User: The target is ribonuclease VapC from Alphaproteobacteria.

Target sequence: MIVDTNVLVRAWSGDDERQALQARSQITAAERVFVSNTALCEFVWVARQIYRQKRVDIAQAIRLLIADERIIVDRPAIEEGLAFLDAGGDFADGVIEFEGRKLGGDTFVTFDKRAASIIRAKGRECVLLSAD

Starting minibinder: MTKEEYVKKYTEIAKKDIENGVSSDPNILFVFLAQMALNDVSKDPEIKVDEDESYFSYAKEVAEEAKKEVKKYIKELKKKQ

In silico complex, binder last:
């Protein structure tokens, strides 16, 4: 079973009791639940921007989610996203940089000072662009 | 809301999930209860966490207590078979 972002949001938020019950029922009934990098990045964005949840709380929630062996994710990509959250960055930037490296890229280009700092601390190539 | 009120809320949600055939595994129910509690607790102005704690730690405590009540409920259901 492949879940979209809204199924995850309903199951975890409990918003719209009927849809939340349906989402929990589907996820529980499946032998394996596949969650794409895109769906997780969107989920974190919703949790941050719509639900105003803290980075540390989201990171712990994701770790609890992926501890279930039935939840199938791209674990190396998610670990990079979690590392960004732990360092005060954005989850999606960690996933984006990993996916680019997996395709053969070697340099992360960003306007975000924090993202650049996180990547450089890992010993990876980064170009920080400036508005000045 | 108090911690006891949250525990009752999630215990009742878990009982309804069992009745609707969602799961009878307390560990699976716990994962959902912890996430729902995080969402509720992080918005509650009456909930104060220590400076070095996250809201998720408090939500986990609530979900753990609800899980204990759910285990008792499941045992009671099995006795009626």
């Amino acid at each position: 079973m492949i879940v979209d972002t809204n199924v995850l949001v309903r199951a975890w938020s409990g918003d719209d009791e009927r849809q939340a019950l349906q989402a929990r029922s589907q996820i529980t009934a499946a032998e394996r639940v596949f969650v794409s990098n895109t769906a997780l990045c969107e989920f974190v964005w919703v949790a941050r921007q719509i639900y105003r949840q803290k980075r540390v709380d989201i990171a712990q929630a994701i770790r609890l989610l992926i501890a279930d062996e039935r939840i199938i994710v791209d674990r190396p990509a998610i670990e990079e996203g979690l590392a960004f959250l732990d360092a005060g960055g954005d989850f999606a930037d960690g996933v984006i940089e990993f996916e680019g490296r997996k395709l053969g890229g070697d340099t992360f280009v960003t306007f975000d000072k924090r993202a650049a700092s996180i990547i450089r601390a890992k010993g990876r190539e980064c170009v920080l662009l400036s508005a000045d | 809301m108090t911690k006891e009120e949250y525990v009752k809320k999630y215990t009742e949600i878990a009982k309804k999930d069992i009745e609707n055939g969602v799961s009878s595994d307390p560990n699976i129910l716990f994962v959902f209860l912890a996430q729902m509690a995080l969402n509720d607790v992080s918005k509650d102005p009456e909930i104060k966490v220590d400076e070095d704690e996250s809201y998720f730690s408090y939500a986990k405590e609530v979900a753990e207590e609800a899980k204990k009540e759910v285990k008792k409920y499941i045992k009671e259901l099995k006795k009626k078979q």

Model: Every structure and binding effect discussed here, however plausible, is predicted rather than measured.

User: Quick sanity check on I13->V + D17->T in the binder: predicted gain, loss, or wash?

Model: Loss, so the starting design remains the incumbent, the best so far. In its helix 1, D17 forms a salt bridge with target R24, which I13 grazes. Threonine cannot supply that charge, a possible cause, though the mutant has no reliable pose to inspect.

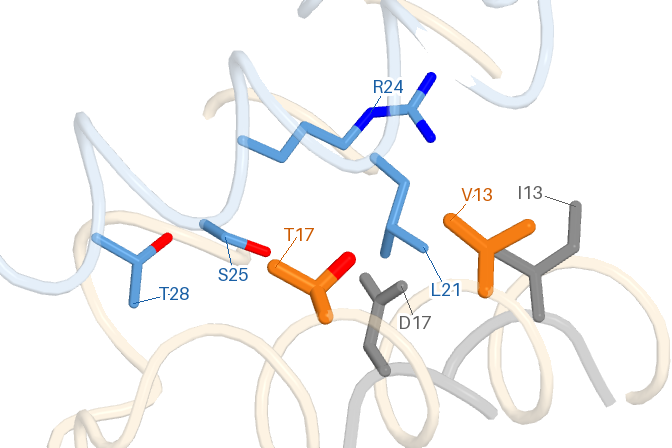
I13->V + D17->T near target L21, R24, S25 and T28, with old side chains gray, new ones orange and target residues blue. Dashes in these pictures mark polar contacts in a single prediction; the text goes by what most predictions agree on, which may be fewer bonds.

User: How does S23->N + V31->L + M36->I + F56->E change predicted affinity for the target?

Model: Probably lowers it sharply. In the incumbent, S23 skims target T28, V31 meets target L64, M36 lies against target G14 and R24, and F56 covers target D57, Q60, A61 and L64. The mutant's placement is uncertain. Trading an aromatic ring for a negative charge beside target D57 looks costly, but any of the four mutations could contribute.

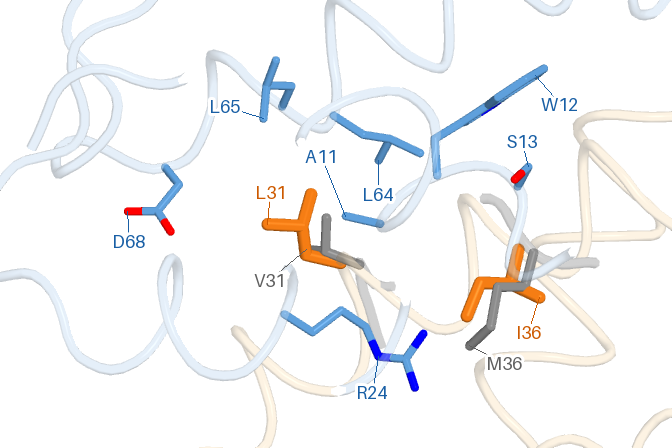
V31->L + M36->I near target W12, R24, L64 and L65.

User: If D17->W + M36->N were made, would you expect a stronger or weaker binder?

Model: Weaker, by prediction. The charge that pairs with target R24 disappears, and a short polar amide replaces the helix 2 methionine resting on that same arginine. Both could loosen this patch, although the new contacts cannot be assigned.

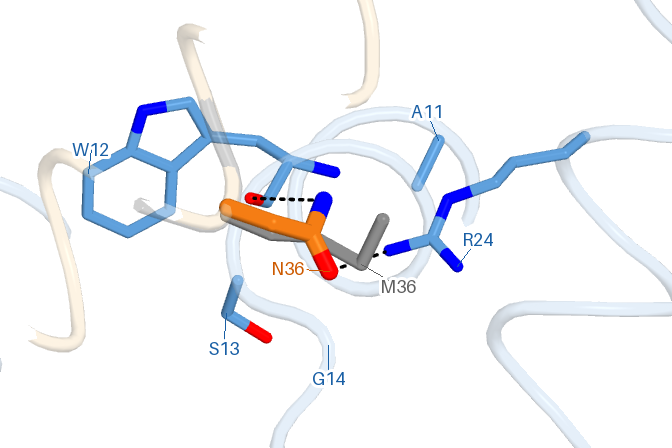
M36->N beside target W12, G14 and R24.

User: Is I28->M + F32->N + S54->M + F56->D a predicted gain, loss, or wash?

Model: A large loss. The incumbent's I28 leans on target T28, F32 fits against target A11, R24 and I27, and S54 hydrogen-bonds to target D57 and Q60. No dependable pose emerges for the mutant. Making both phenylalanines small and polar plausibly removes much of the hydrophobic contact.

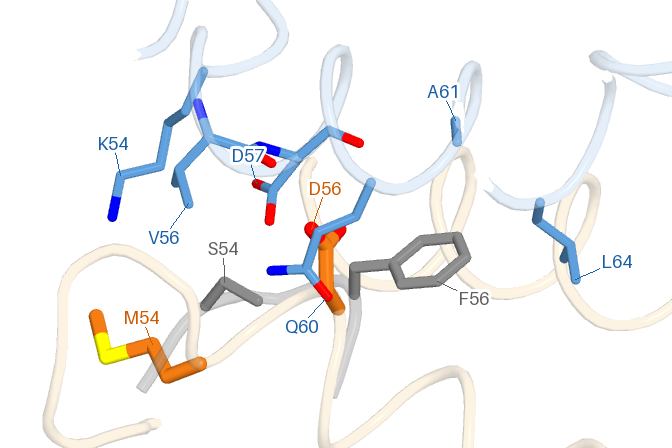
S54->M + F56->D, overlaid on the incumbent's pose, near target D57, Q60, A61 and L64.

User: What does F32->M + N39->V do to predicted affinity?

Model: Probably leaves it about unchanged, so the incumbent stays. In helix 2, M32 keeps target R24 and I27 but misses A11. V39 gives up a hydrogen bond to the target S13 backbone while adding contact with target W12, and binder F56 stops pressing on target D57. These small trades may cancel.

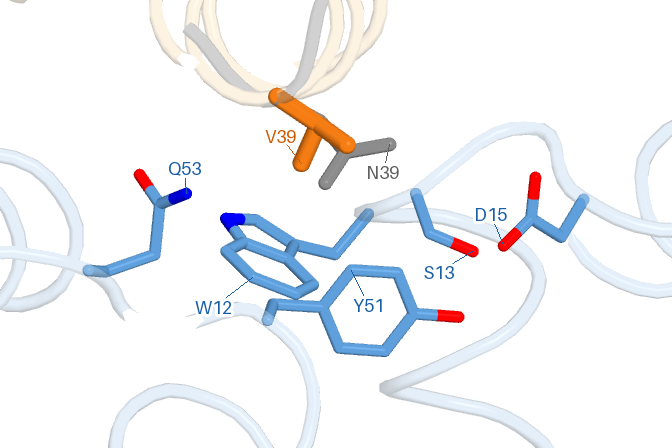
N39->V among target W12, S13 and Y51.

User: Would you expect A34->G + N39->Y to bind more strongly or more weakly?

Model: More weakly, as modelled. Binder A34 only brushes target L64, while N39 sits against target S13 and Y51. Glycine may destabilize helix 2 and tyrosine may crowd its site, but there is no trustworthy pose to check either idea.

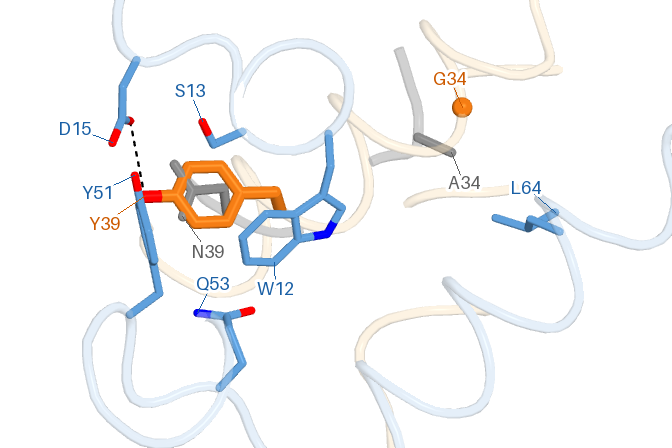
A34->G + N39->Y near target S13, Y51 and L64.

User: Quick check on V22->K + F56->Y: computed gain, loss, or wash?

Model: Loss. The binder's loop residue V22 touches target R24 and S25, so lysine could bring like charges together. Tyrosine adds a hydroxyl to the ring lying on target A61 and L64, where it might lack a partner. Both ideas are tentative, since the mutant's position is unresolved.

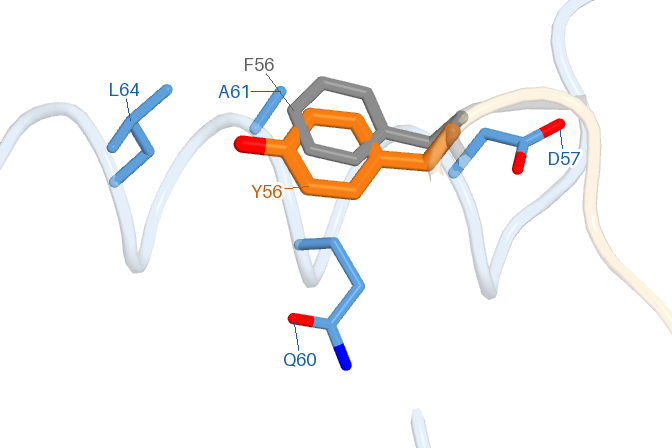
F56->Y beside target D57, Q60, A61 and L64.

User: How does D17->M + F32->L change modelled affinity?

Model: Probably lowers it a great deal. Methionine cannot keep the salt bridge to target R24, and leucine offers less surface to target A11, R24 and I27. The mutant cannot be placed with confidence, and this pair alone does not separate the two effects.

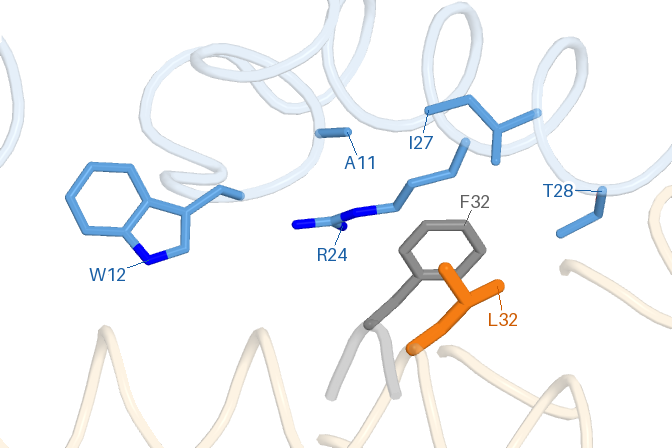
F32->L near target A11, R24 and I27.

User: With Q35->F + N39->G, is the predicted binding stronger or weaker?

Model: Neither; it is predicted to be comparable, and the incumbent stays. In helix 2, Q35 touches target W12 and hydrogen-bonds to the target A61 backbone, whereas F35 nestles among target W12, A61 and L65. G39, however, abandons target S13 and Y51, and binder S54 loses its bond to target D57. Added hydrophobic contact may offset those losses.

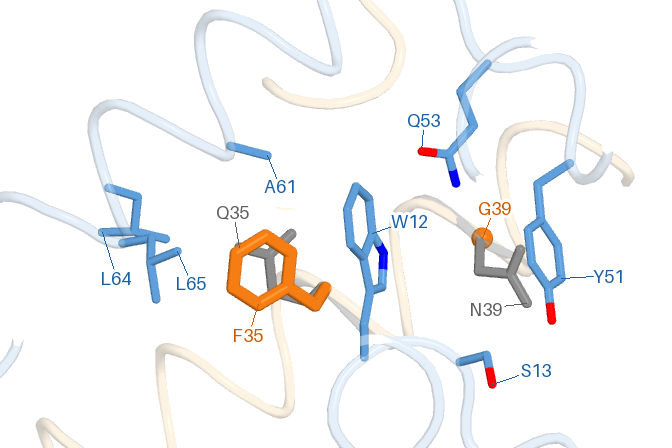
Q35->F + N39->G among target W12, S13, Y51, A61 and L65.

User: Does D17->E + S42->D come out as a gain, loss, or wash?

Model: A large predicted loss. Glutamate keeps the charge facing target R24, but its extra length may spoil the geometry. Aspartate adds a charge where binder S42 just reaches target Q53. With no settled pose, the contacts do not explain so big a drop.

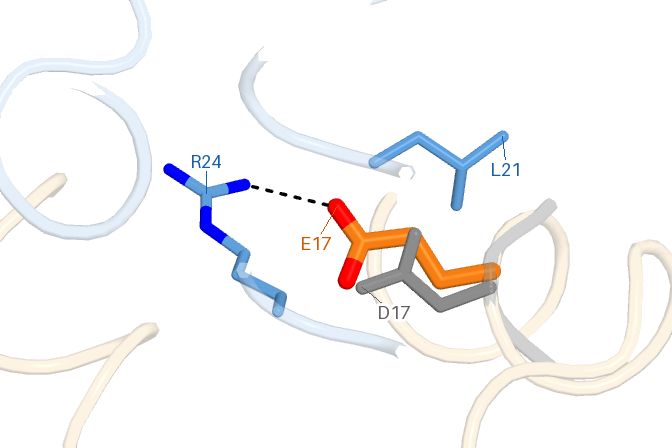
D17->E beside target L21 and R24.

User: How does M36->V + S54->Q affect expected affinity?

Model: Probably lowers it. Short, branched valine suits helices less well than methionine and may not reach target G14 and R24. Glutamine may be too long to reproduce serine's hydrogen bonds with target D57 and Q60. The mutant's own contacts remain uncertain.

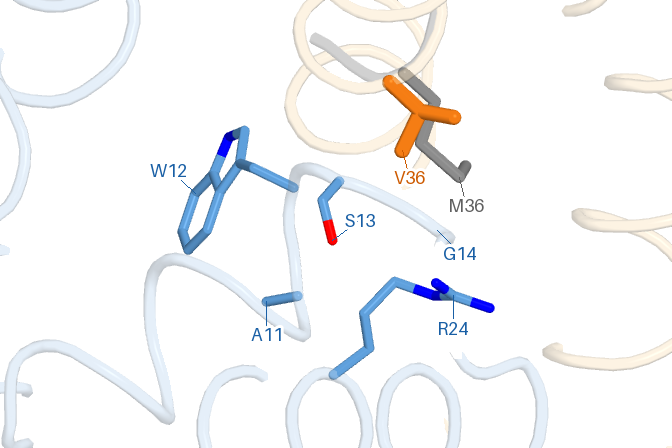
M36->V near target W12, G14 and R24.

User: If F32->W + Y55->W were made, would you predict a stronger or weaker binder?

Model: Neither; predicted binding is similar, so neither mutation is kept. W32 retains the old contacts and adds a hydrogen bond to target T28, while W55 engages target K54 and D57 as tyrosine does. Binder K43 gains a salt bridge to target D15, but binder N20 and V22 lose target L21 and R24, respectively.

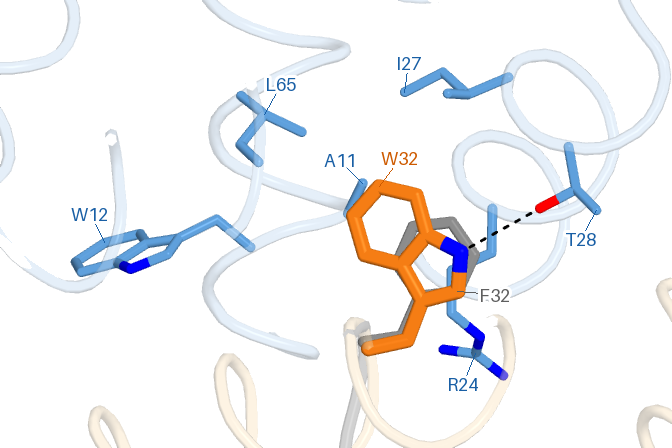
F32->W among target A11, R24, I27 and T28.

User: Quick sanity check on D17->E + N20->W: predicted gain, loss, or wash?

Model: Loss. In helix 1, this lengthens the partner of target R24 and puts a bulky ring where N20 meets target L21. No convincing pose results. Both glutamate mutants fare poorly, hinting that charge alone is insufficient at binder position 17, though neither isolates that mutation.

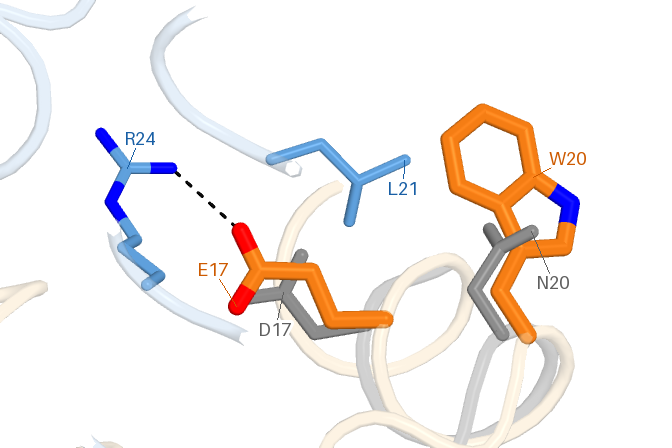
D17->E + N20->W beside target L21 and R24.

User: How does S23->D + N39->V change predicted affinity?

Model: Probably raises it, and this mutant becomes the incumbent. In the loop, D23 settles against target T28, which serine only skims. V39 again trades a hydrogen bond for nonpolar contact with target W12. Binder I28 and F32 pick up target R70 and T28, respectively, although binder V22 and F56 lose some contact. Since N39->V is a wash alongside F32->M, valine cannot take sole credit.

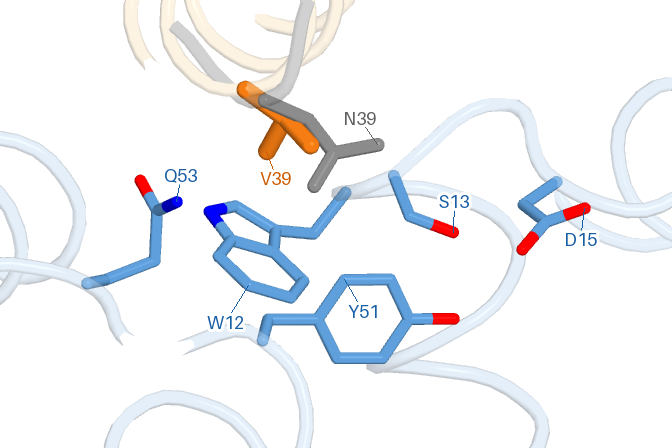
N39->V near target W12, S13 and Y51.

User: Would adding V22->D + S54->L give stronger or weaker predicted binding?

Model: Weaker in the prediction, so both are dropped. Binder V22 rests on target S25 and T28, whereas aspartate makes no lasting contact. L54 still touches target V56 but lacks the hydroxyl that bonds to target D57. Binder D23 and F32 also slip off target T28, suggesting a wider disturbance.

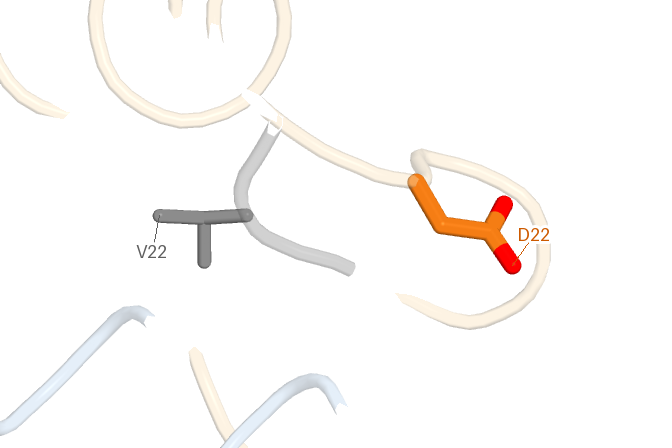
V22->D, with the old binder overlaid on the new pose and no target residue close enough to draw.

User: Is Q35->F + V49->K a computed gain, loss, or wash?

Model: Gain, and both mutations join the incumbent. F35 exchanges glutamine's hydrogen bond for a ring set against target W12, A61 and L65, a hydrophobic patch that should suit it. In the loop, K49 loses valine's faint touch on target K54. The contacts point toward F35, though it is not tested alone.

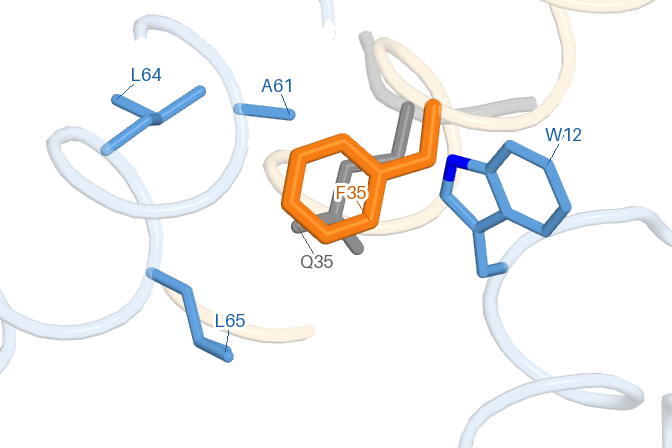
Q35->F among target W12, A61, L64 and L65.

User: What does Y10->F + K16->N + K48->S + Y55->N do to modelled affinity?

Model: Probably raises it, and all four carry forward. The contacts do not show why. Binder position 10 makes no steady contact either way, N16 loses a salt bridge to target E17, and S48 merely grazes target K54. N55 gives up tyrosine's contact with that lysine while keeping the backbone hydrogen bond to target D57.

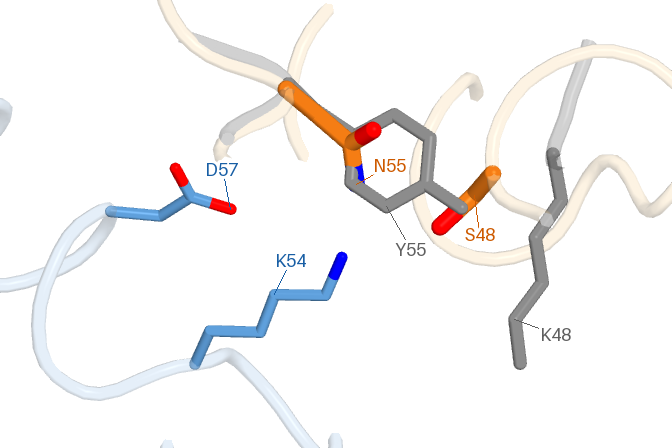
K48->S + Y55->N near target K54 and D57.

User: If L38->G + N55->Y were made, would you expect a stronger or weaker binder?

Model: Much weaker, by prediction, so the incumbent stands. Binder L38 lies against target D57, while glycine only brushes target Q53 and may loosen helix 2. The restored Y55 barely reaches target K54 and D57, and the backbone hydrogen bond is gone. Earlier incumbents make that bond with tyrosine, so glycine is the likelier cause.

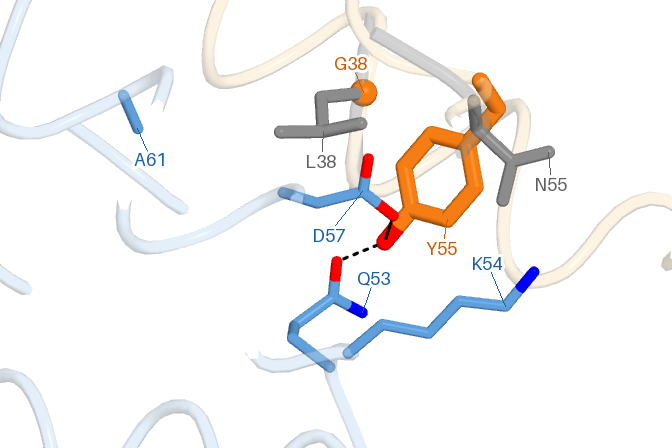
L38->G + N55->Y near target Q53, K54 and D57.

User: Quick check on L29->A + F32->L: predicted gain, loss, or wash?

Model: Gain, making this the incumbent. L32 keeps phenylalanine's contacts with target A11, R24 and I27, and A29 now lightly touches target T28. Binder P26 reaches target R70, while binder N27 and the I28 backbone hydrogen-bond to target D68. Smaller side chains may let the start of helix 2 sit closer. The earlier loss with F32->L may therefore reflect D17->M or the different background.

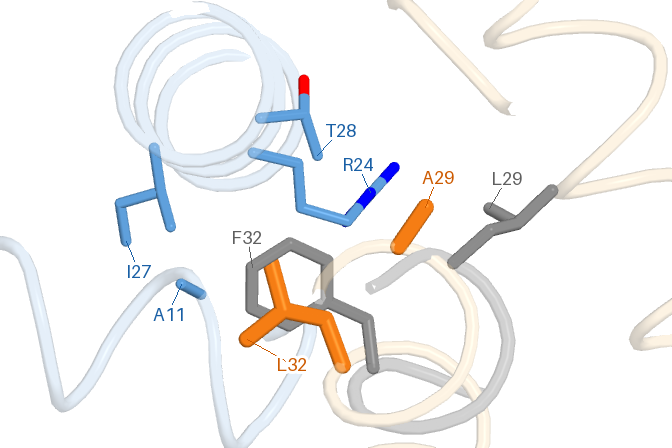
L29->A + F32->L beside target A11, R24, I27 and T28.

User: Which design is best overall?

Model: This incumbent, which is predicted to bind far better than the start and has a confidently modelled interface. It carries Y10->F + K16->N + S23->D + L29->A + F32->L + Q35->F + N39->V + K48->S + V49->K + Y55->N.

Final sequence: MTKEEYVKKFTEIAKNDIENGVDSDPNIAFVLLAFMALVDVSKDPEISKDEDESNFSYAKEVAEEAKKEVKKYIKELKKKQ

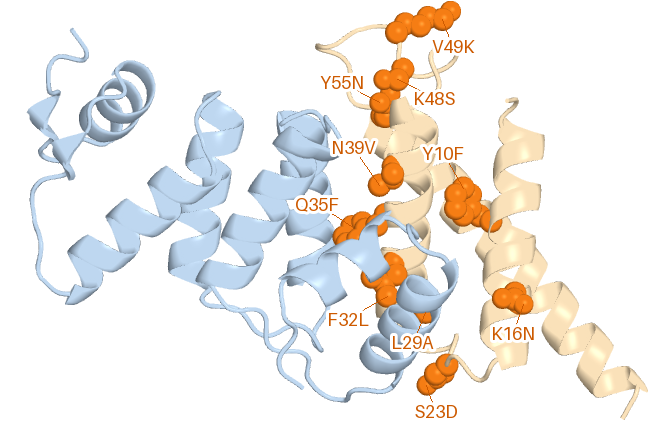
The whole final complex, with the target pale blue, the binder pale orange and side chains that differ from the start as orange spheres.

User: What does this target want from a binder?

Model: The predictions favor a largely hydrophobic face on helix 2. Binder F35 fills the patch at target W12, A61 and L65, flexible M36 reaches target G14 and R24, and compact V39 meets target W12 and Y51. Binder I28, V31 and L38 extend that face. Position 32 suits a nonpolar side chain, not necessarily an aromatic one, and F56 in helix 3 covers target Q60, A61 and L64.

Around that core, they favor short polar groups: binder D17 pairing with target R24, binder N27 bonding to target D68, and binder S54 joining the backbone of positions 55 and 56 to hold target D57.

They disfavor mutants that replace binder D17, M36 or S54, put a charge at 22 or 56, or introduce glycine at 34 or 38. Because every mutant combines mutations, these preferences for individual positions remain inferences.